# Fitting a minibinder to the phage tail tube protein GTA-gp10

The surface this binder covers is a patch of helices and nearby loops on GTA-gp10, a phage tail tube protein from Sphingopyxis. The binder is a helical protein of 81 residues.

Target sequence: MTNATTPSVKIVDIGGTAHTLKFNFGMARLAEQELGVSLMSAFRENSAAMNTISAVWWAALQANHPMSREAADELIDAAGLEQVTTWLVEGLGQYFGGGKASPEGAPGNAPKTGQTHP

Starting binder: NELKELSEEAKAIAKEFEENQDPSSLRKLFKKAQKLLKKVKKYFKKKDDDDEDDEEKKRLRSLIQRLAMLMMRIIAFMANN

Here is the predicted structure of the unmutated complex.
Amino acid sequence: MTNATTPSVKIVDIGGTAHTLKFNFGMARLAEQELGVSLMSAFRENSAAMNTISAVWWAALQANHPMSREAADELIDAAGLEQVTTWLVEGLGQYFGGGKASPEGAPGNAPKTGQTHP
Amino acid sequence: NELKELSEEAKAIAKEFEENQDPSSLRKLFKKAQKLLKKVKKYFKKKDDDDEDDEEKKRLRSLIQRLAMLMMRIIAFMANN
């Protein structure tokens, strides 16, 4: 009945230094807490795309690289906004959509038997 | 040229998203967008060695960003429904 999610980890290189992004419930909750709205609402609203990217990026870093929003934004400058955005979409797509070709976060009201869980 | 073709594919995906709200179609659309994003990133990497880097690379960076944002919107829609 609930939407299934699949925690994921993505290791990225910024300026020669490896950073670990973690996409899980804790990251999603932290991002929503920081934004004050649900992630679904934040991504639907194009006018706040930069703040949404910044907050999700910061949240994805916290499990392995605790730092301020400002420090995380400096990493965005170093890696490039379009690169950070693609890394985030890859991680979020896996988290909400599942690791295989069967996205678990796409719920329609059609139940499916035999789904693979992480 | 290749950039124009990639841009038109991205526009087609965006249009299909706006017109179709069927979950099955959106899952296929997301995968189409993923494949396109991989093509654009691969092409961007190839163009890194060209003399016309500044303008075409700027446009490719913009295309990557727009496509990634579109994919995040599709994810959010699927997660909400």
């Amino acid at each position: 009945m609930t939407n299934a999610t699949t925690p994921s980890v993505k290791i990225v290189d910024i300026g020669g230094t490896a950073h670990t992004l973690k996409f899980n419930f804790g990251m999603a909750r932290l991002a929503e807490q920081e934004l004050g709205v649900s992630l679904m609402s934040a991504f639907r609203e194009n006018s706040a795309a930069m703040n949404t990217i910044s907050a999700v990026w910061w949240a994805a870093l916290q499990a392995n690289h605790p730092m301020s929003r400002e420090a995380a934004d400096e990493l965005i400058d170093a890696a490039g906004l379009e690169q950070v955005t693609t890394w985030l979409v890859e991680g979020l797509g896996q988290y909400f959509g599942g690791g295989k070709a069967s996205p678990e976060g796409a719920p329609g009201n059609a139940p499916k038997t035999g789904q693979t869980h992480p | 040229n290749e950039l124009k073709e990639l841009s038109e594919e991205a526009k087609a995906i965006a249009k299909e998203f706006e017109e179709n709200q069927d979950p099955s179609s959106l899952r296929k659309l997301f995968k189409k967008a993923q494949k396109l994003l991989k093509k654009v990133k691969k092409y961007f990497k190839k163009k890194d060695d060209d003399d016309e880097d500044d303008e075409e690379k700027k446009r490719l960076r913009s295309l990557i960003q727009r496509l990634a944002m579109l994919m995040m919107r599709i994810i959010a829609f699927m997660a909400n429904n």

However plausible they seem, all structures and binding effects here are computed, not measured. Each round edits the template, meaning the best binder so far. Residues belong to the binder unless identified as the target's.

## Round 1

What does leucine 37 to glutamate do in helix 2?

Predicted binding is about the same, and the starting design remains the template. Neither version has a reliable placement on the target, so contacts offer no explanation.

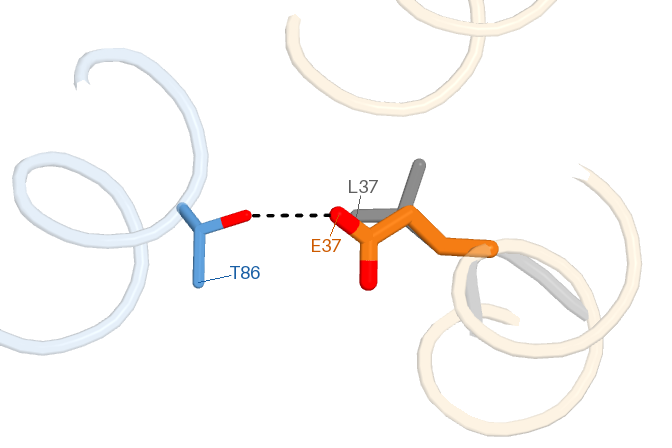
Leucine 37 to glutamate near target Thr86, with the old binder overlaid on the new pose (old side chain gray, new orange, target residues blue). Dashes in these pictures mark polar contacts in a single prediction; some don't hold up in repeat predictions, and the text doesn't count them.

## Round 2

How does leucine 37 to isoleucine fare alongside the helix 3 edits alanine 68 to valine, isoleucine 75 to valine and alanine 76 to glutamine?

The combination comes out behind in the prediction. The binder still lacks a dependable pose, and no single edit can be blamed.

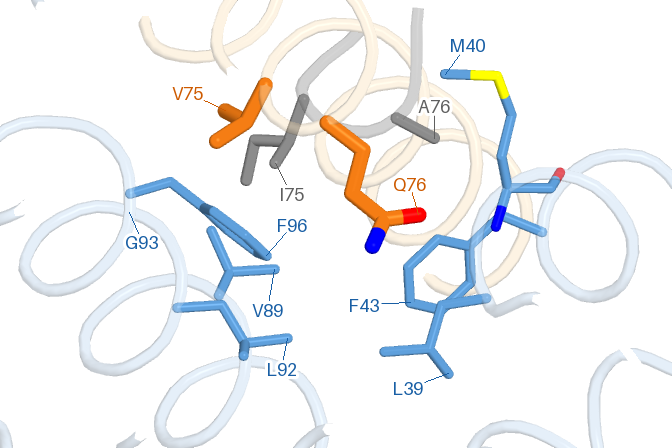
Isoleucine 75 to valine and alanine 76 to glutamine, with target Met40, Phe43 and Phe96.

## Round 3

What follows from alanine 79 to tyrosine, at the end of helix 3?

The predicted gain is large, and this variant becomes the template. The binder now takes a defined position, with Tyr79 against target Asn3, Met40 and Phe96. The broad ring probably anchors the helix by covering nonpolar surface beyond the reach of alanine's methyl group.

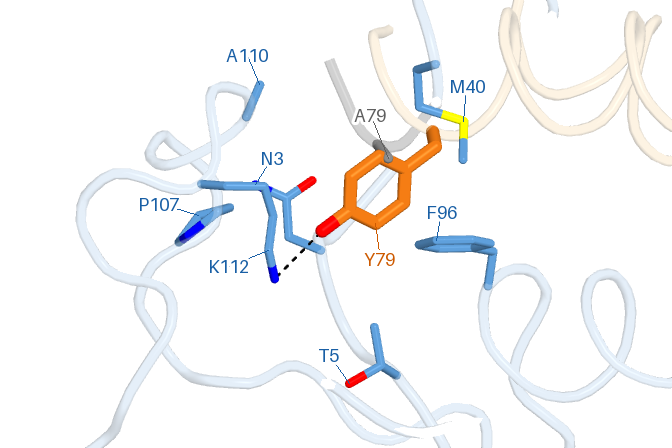
Alanine 79 to tyrosine, with target Asn3, Met40 and Phe96.

## Round 4

What happens with isoleucine 75 to threonine and, in the terminal loop, asparagine 80 to aspartate?

Predicted binding is much weaker, and the placement becomes uncertain. In the template, Ile75 rests on target Leu92, Gly93 and Phe96, while Asn80 grazes target Met40 and Arg44. A smaller, polar threonine may suit that greasy patch poorly, though the aspartate could contribute.

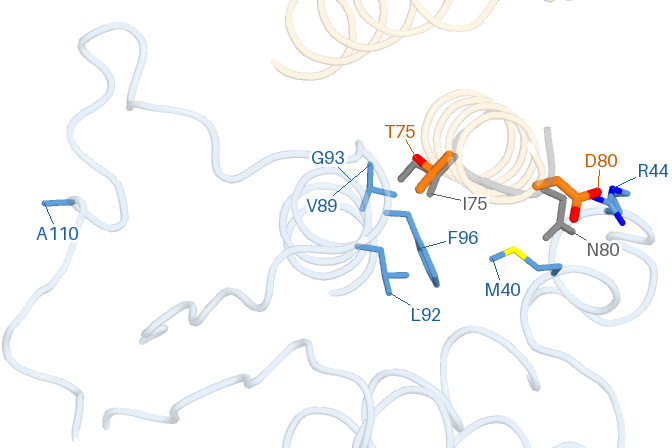
Isoleucine 75 to threonine and asparagine 80 to aspartate, with target Arg44, Leu92 and Phe96.

## Round 5

How do isoleucine 64 to leucine and arginine 73 to tyrosine, both in helix 3, affect binding?

They bring a large predicted loss. Residue 64 still meets target Glu82. Tyr73 lies against target Met40, Phe43 and Arg44, but arginine's hydrogen bond to the target Arg44 backbone is gone. The binder shifts, and Gln65 loses its hydrogen bond to target Thr85. The added packing apparently fails to repay these losses.

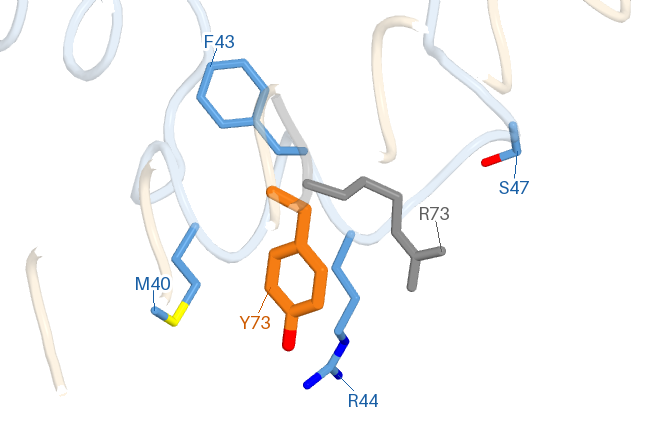
Arginine 73 to tyrosine, with target Met40, Phe43 and Arg44.

## Round 6

What comes of glutamine 65 to leucine with alanine 76 to isoleucine, along the same helix?

The pair falls far behind in the prediction. Leu65 keeps target Leu81 and reaches target Met50, but gives up glutamine's contacts with target Glu82 and Thr85, hydrogen bond included. Residue 76 trades target Arg44 for Phe96, and Arg73 and Phe77 also lose their hold on that arginine. Isoleucine's bulk may crowd this spot, but the edits are not separated.

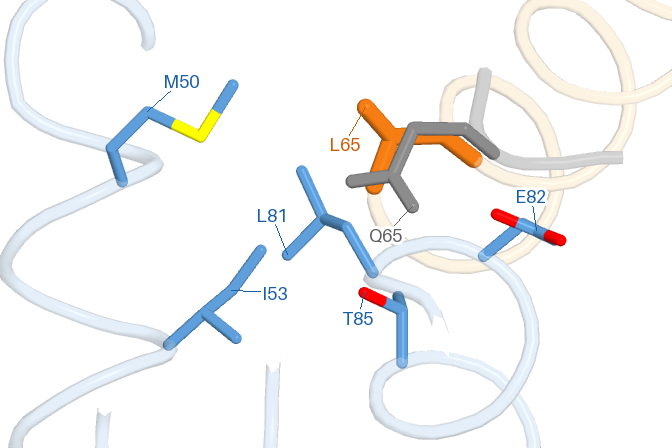
Glutamine 65 to leucine, with target Met50, Leu81, Glu82 and Thr85.

## Round 7

What is the effect of arginine 27 to asparagine, arginine 73 to phenylalanine, isoleucine 75 to leucine and tyrosine 79 to glycine?

The set is predicted to be very harmful, leaving no trustworthy pose. Arg27, in helix 2, has no stable target contact to lose, whereas the others all sit at the interface. Removing the Tyr79 ring is a likely cause, given round 3.

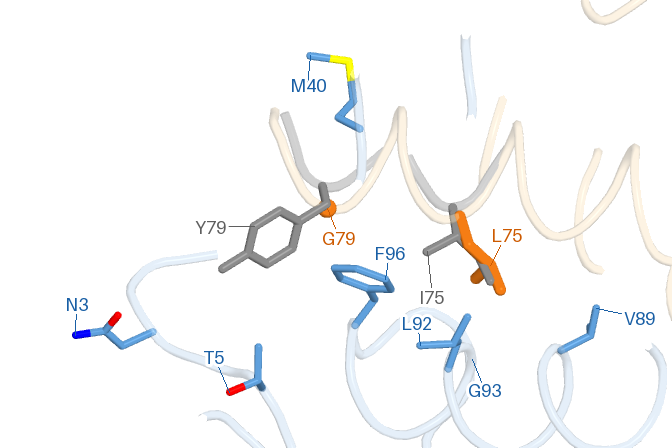
Isoleucine 75 to leucine and tyrosine 79 to glycine, with target Met40, Leu92 and Phe96.

## Round 8

How does the binder respond to methionine 71 to leucine, alanine 76 to leucine, phenylalanine 77 to tyrosine and asparagine 80 to lysine?

Predicted binding is weaker. In helix 3, residue 71 stays on target Val89, while Leu76 adds target Leu39 and Phe96. Residues 76, 77 and 80 all touch target Met40 but leave target Arg44. As the binder shifts, Lys41 loses its salt bridge to target Glu90. The new nonpolar contacts seem not to offset what is displaced.

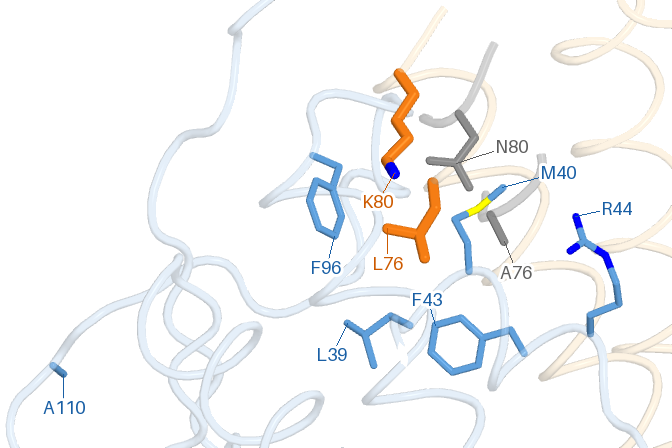
Alanine 76 to leucine and asparagine 80 to lysine, with target Leu39, Met40 and Arg44.

## Round 9

Does phenylalanine 30 to leucine, in helix 2, make a difference?

It causes a large predicted loss, and the binder no longer docks reliably. Phe30 only brushes target Gly93, so its contacts do not explain this. The ring may help support the binder's own fold.

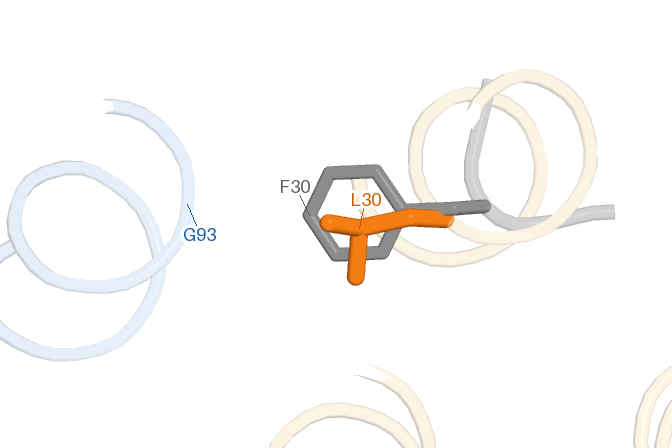
Phenylalanine 30 to leucine, with target Gly93.

## Round 10

What about phenylalanine 30 to lysine with methionine 71 to alanine?

This variant comes out behind in the prediction. Lys30 skims target Gly93 and Gly97, and Ala71 still meets target Val89. The binder moves, bringing Gln34 and Leu37 onto that valine but breaking the salt bridge from Lys41 to target Glu90. Either edit might alter how the helices sit.

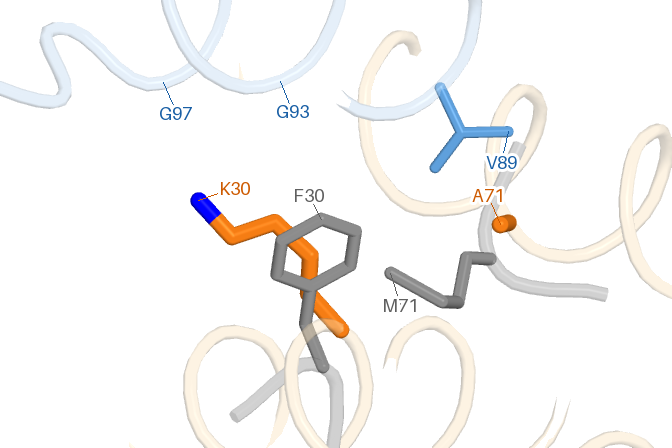
Phenylalanine 30 to lysine and methionine 71 to alanine, with target Val89, Gly93 and Gly97.

## Round 11

What does phenylalanine 77 to isoleucine do by itself?

It is predicted to be harmful. Phe77 lies against target Arg44, whereas Ile77 makes no lasting contact, and Arg73 loses its hydrogen bond to the target backbone. A flat aromatic face probably suits the target's arginine better than a short, branched chain does.

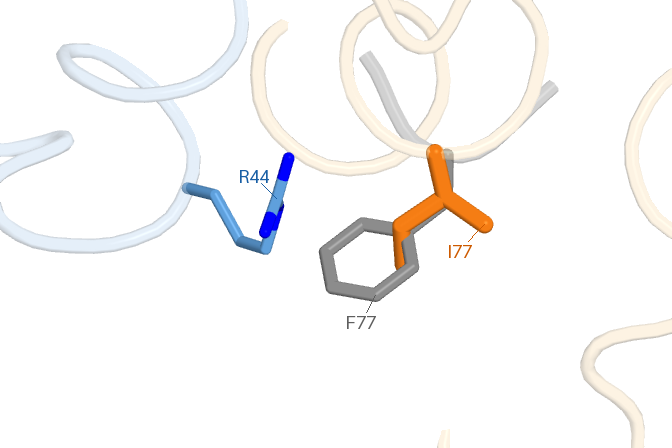
Phenylalanine 77 to isoleucine, with target Arg44.

## Round 12

How does leucine 37 to methionine compare with the template?

Predicted binding is far weaker, with no well-defined placement. Leu37 makes only glancing contact with target Thr86, which does not account for so large an effect.

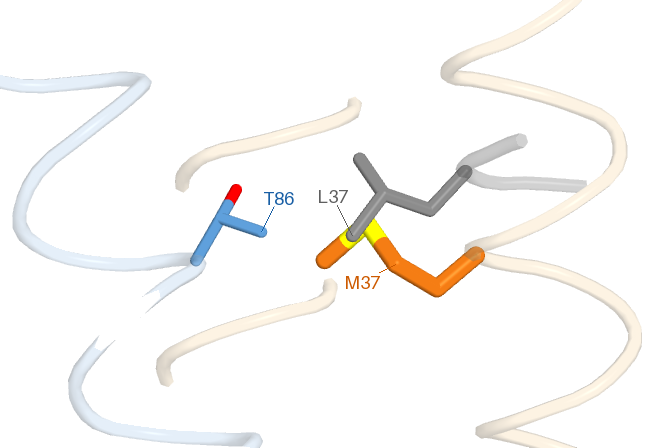
Leucine 37 to methionine, with target Thr86.

## Round 13

What results from leucine 37 to alanine plus asparagine 81 to aspartate, at the chain's end?

The result is a predicted loss. Ala37 no longer reaches target Thr86, and Lys41 loses its packing there too. Asp81 keeps a faint contact with target Met1 and adds another with target Arg44. Looser packing around the threonine may be responsible, though neither edit is tested alone.

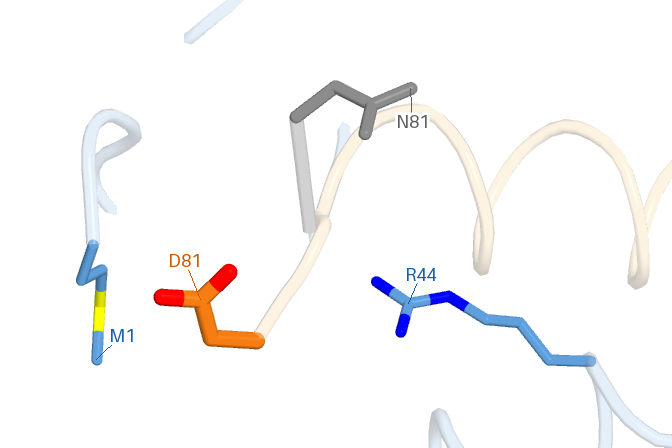
Asparagine 81 to aspartate near target Met1 and Arg44, with the old binder overlaid on the new pose.

## Round 14

How do arginine 73 to leucine and tyrosine 79 to asparagine fare together?

They come out far behind in the prediction, and the pose becomes unreliable. Leucine's side chain cannot hydrogen-bond to the target Arg44 backbone, and asparagine has no ring to lay on target Met40 and Phe96. Both losses plausibly matter.

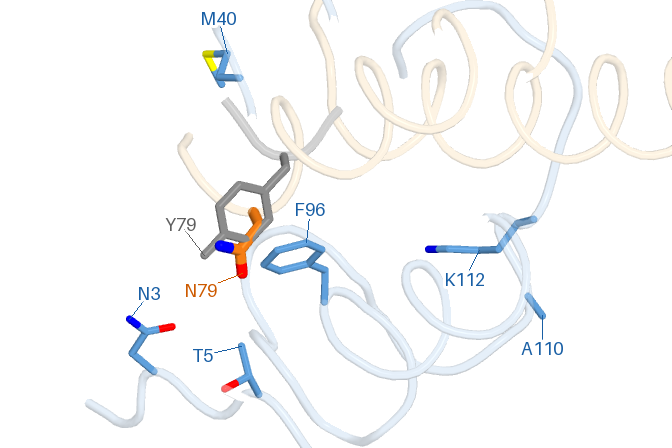
Tyrosine 79 to asparagine, with target Asn3, Met40 and Phe96.

## Round 15

What happens with methionine 72 to leucine, in helix 3, and asparagine 80 to glycine?

Predicted binding is much stronger, and both edits enter the template. Leu72 retains methionine's contacts with target Phe43 and Val89 but drops target Leu88 and Leu92. Residue 80 still grazes target Met40 and Arg44. Elsewhere, Phe30 gains target Val89, Tyr79 exchanges target Met40 for Gly97, and Ile75 leaves target Leu92.

These exchanges do not clearly explain the gain. Leucine may cost less to hold still than flexible methionine, or glycine may ease the end of the helix.

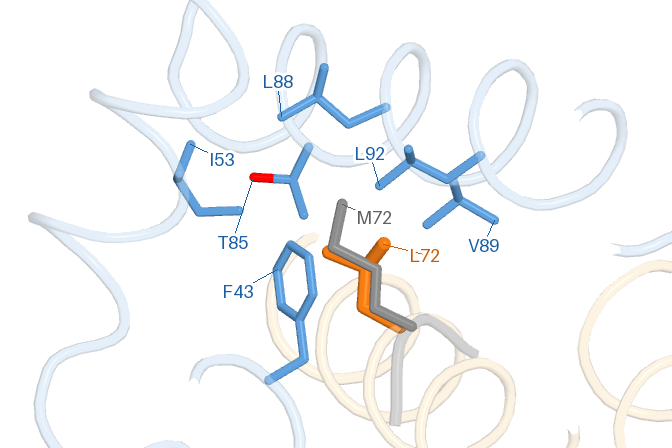
Methionine 72 to leucine, with target Phe43, Leu88, Val89 and Leu92.

## Round 16

What is the effect of lysine 35 to arginine and lysine 41 to glutamine in helix 2, with glutamine 65 to leucine and alanine 76 to glycine?

The set is predicted to be helpful, and all its edits join the template. Residue 35 remains without a stable target contact, and Gln41 gives up the salt bridge to target Glu90. Leu65 covers target Leu81, Glu82 and Thr85 without glutamine's hydrogen bond. Gly76 replaces alanine's packing with a backbone hydrogen bond to target Arg44, and in the shifted pose Met69 gains a backbone hydrogen bond to target Ser47.

Leu65 also appears in round 6, paired with Ile76. The contrast suggests that a small residue 76 lets the helix approach closely, although no edit is isolated.

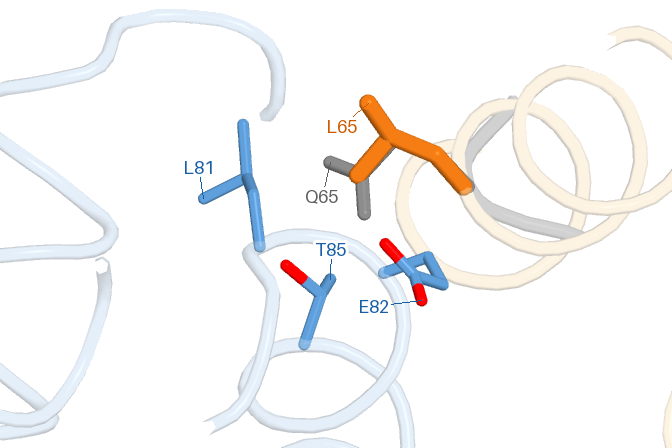
Glutamine 65 to leucine, with target Leu81, Glu82 and Thr85.

## Round 17

What does alanine 68 to valine do on its own?

It brings a predicted loss. Ala68 sits on target Thr85, and valine additionally reaches target Thr86 and Val89. However, the binder shifts and Met69 loses target Ile53, suggesting that the branched side chain is too bulky for this fit.

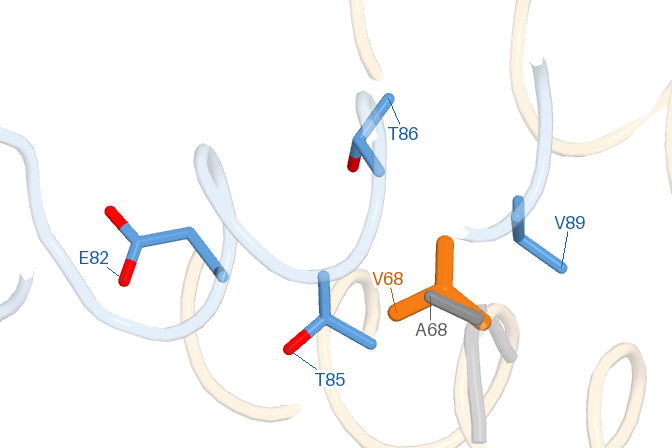
Alanine 68 to valine, with target Thr85, Thr86 and Val89.

## Round 18

What follows from isoleucine 75 to phenylalanine and glycine 76 to aspartate?

The pair is predicted to be very harmful, and no convincing pose remains. Ile75 nestles among target Met40, Phe43, Leu92 and Phe96, where a ring may not fit. Aspartate adds bulk and charge where the Gly76 backbone bonds to target Arg44, so either edit could obstruct the approach.

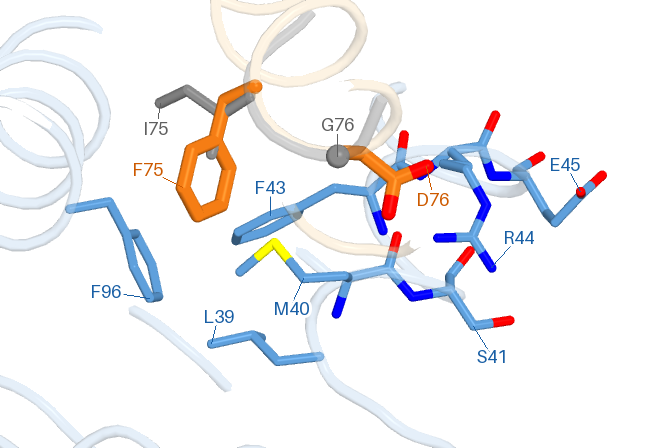
Isoleucine 75 to phenylalanine and glycine 76 to aspartate, overlaid on the earlier pose, with target Met40, Phe43, Arg44 and Phe96.

## Round 19

How do arginine 27 to glutamate, methionine 71 to phenylalanine, arginine 73 to glutamate and isoleucine 75 to asparagine fare?

Predicted binding is far weaker, and the placement is uncertain. Glu27 puts a like charge where arginine brushes target Glu104, and Phe71 adds bulk at target Val89. Glu73 cannot donate arginine's hydrogen bond to the target backbone, and Asn75 brings a polar amide to a nonpolar patch. Any of these could contribute.

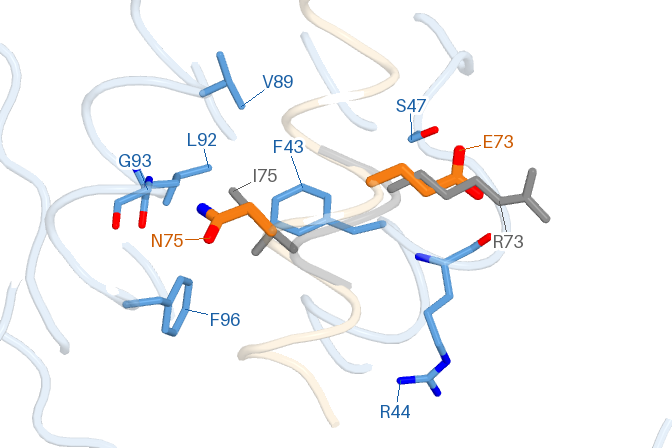
Arginine 73 to glutamate and isoleucine 75 to asparagine, overlaid on the earlier pose, with target Phe43, Arg44, Leu92 and Phe96.

## What this target wants from a binder

The best design is the template from round 16, with much stronger predicted binding than the start. It carries Tyr79 from round 3, Leu72 and Gly80 from round 15, and Arg35, Gln41, Leu65 and Gly76 from round 16.

Final binder: NELKELSEEAKAIAKEFEENQDPSSLRKLFKKAQRLLKKVQKYFKKKDDDDEDDEEKKRLRSLILRLAMLMLRIIGFMYGN

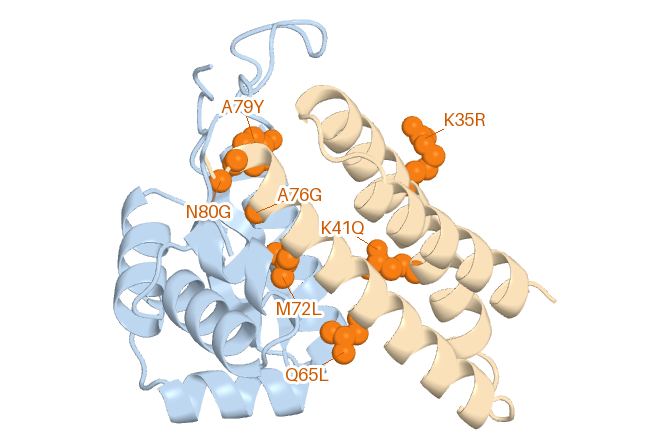
The final complex, with the target pale blue, the binder pale orange and side chains that differ from the start as orange spheres.

The predictions favor an interface carried by helix 3. The clearest evidence supports aromatic rings near its end: Tyr79 against target Asn3 and Phe96, and Phe77 against target Arg44. Medium-sized nonpolar side chains fill the middle, where Met71, Leu72 and Ile75 together cover target Met40, Phe43, Val89, Leu92 and Phe96. Ile64, Leu65 and Met69 extend this packing. Arginines supply polar links, with Arg61 forming a salt bridge to target Glu82 and Arg73 a hydrogen bond to the target Arg44 backbone.

The predictions also favor small residues at the close approaches, namely alanine at 68 and glycine or alanine at 76. In helix 2, they favor keeping Phe30 and avoiding methionine at 37, despite sparse target contact there. They disfavor polar residues at 75, larger residues at 76 and replacement of Arg73, though that evidence comes from combined edits. Extra contact from a bulkier side chain is not expected to help if it unseats the rest of the helix.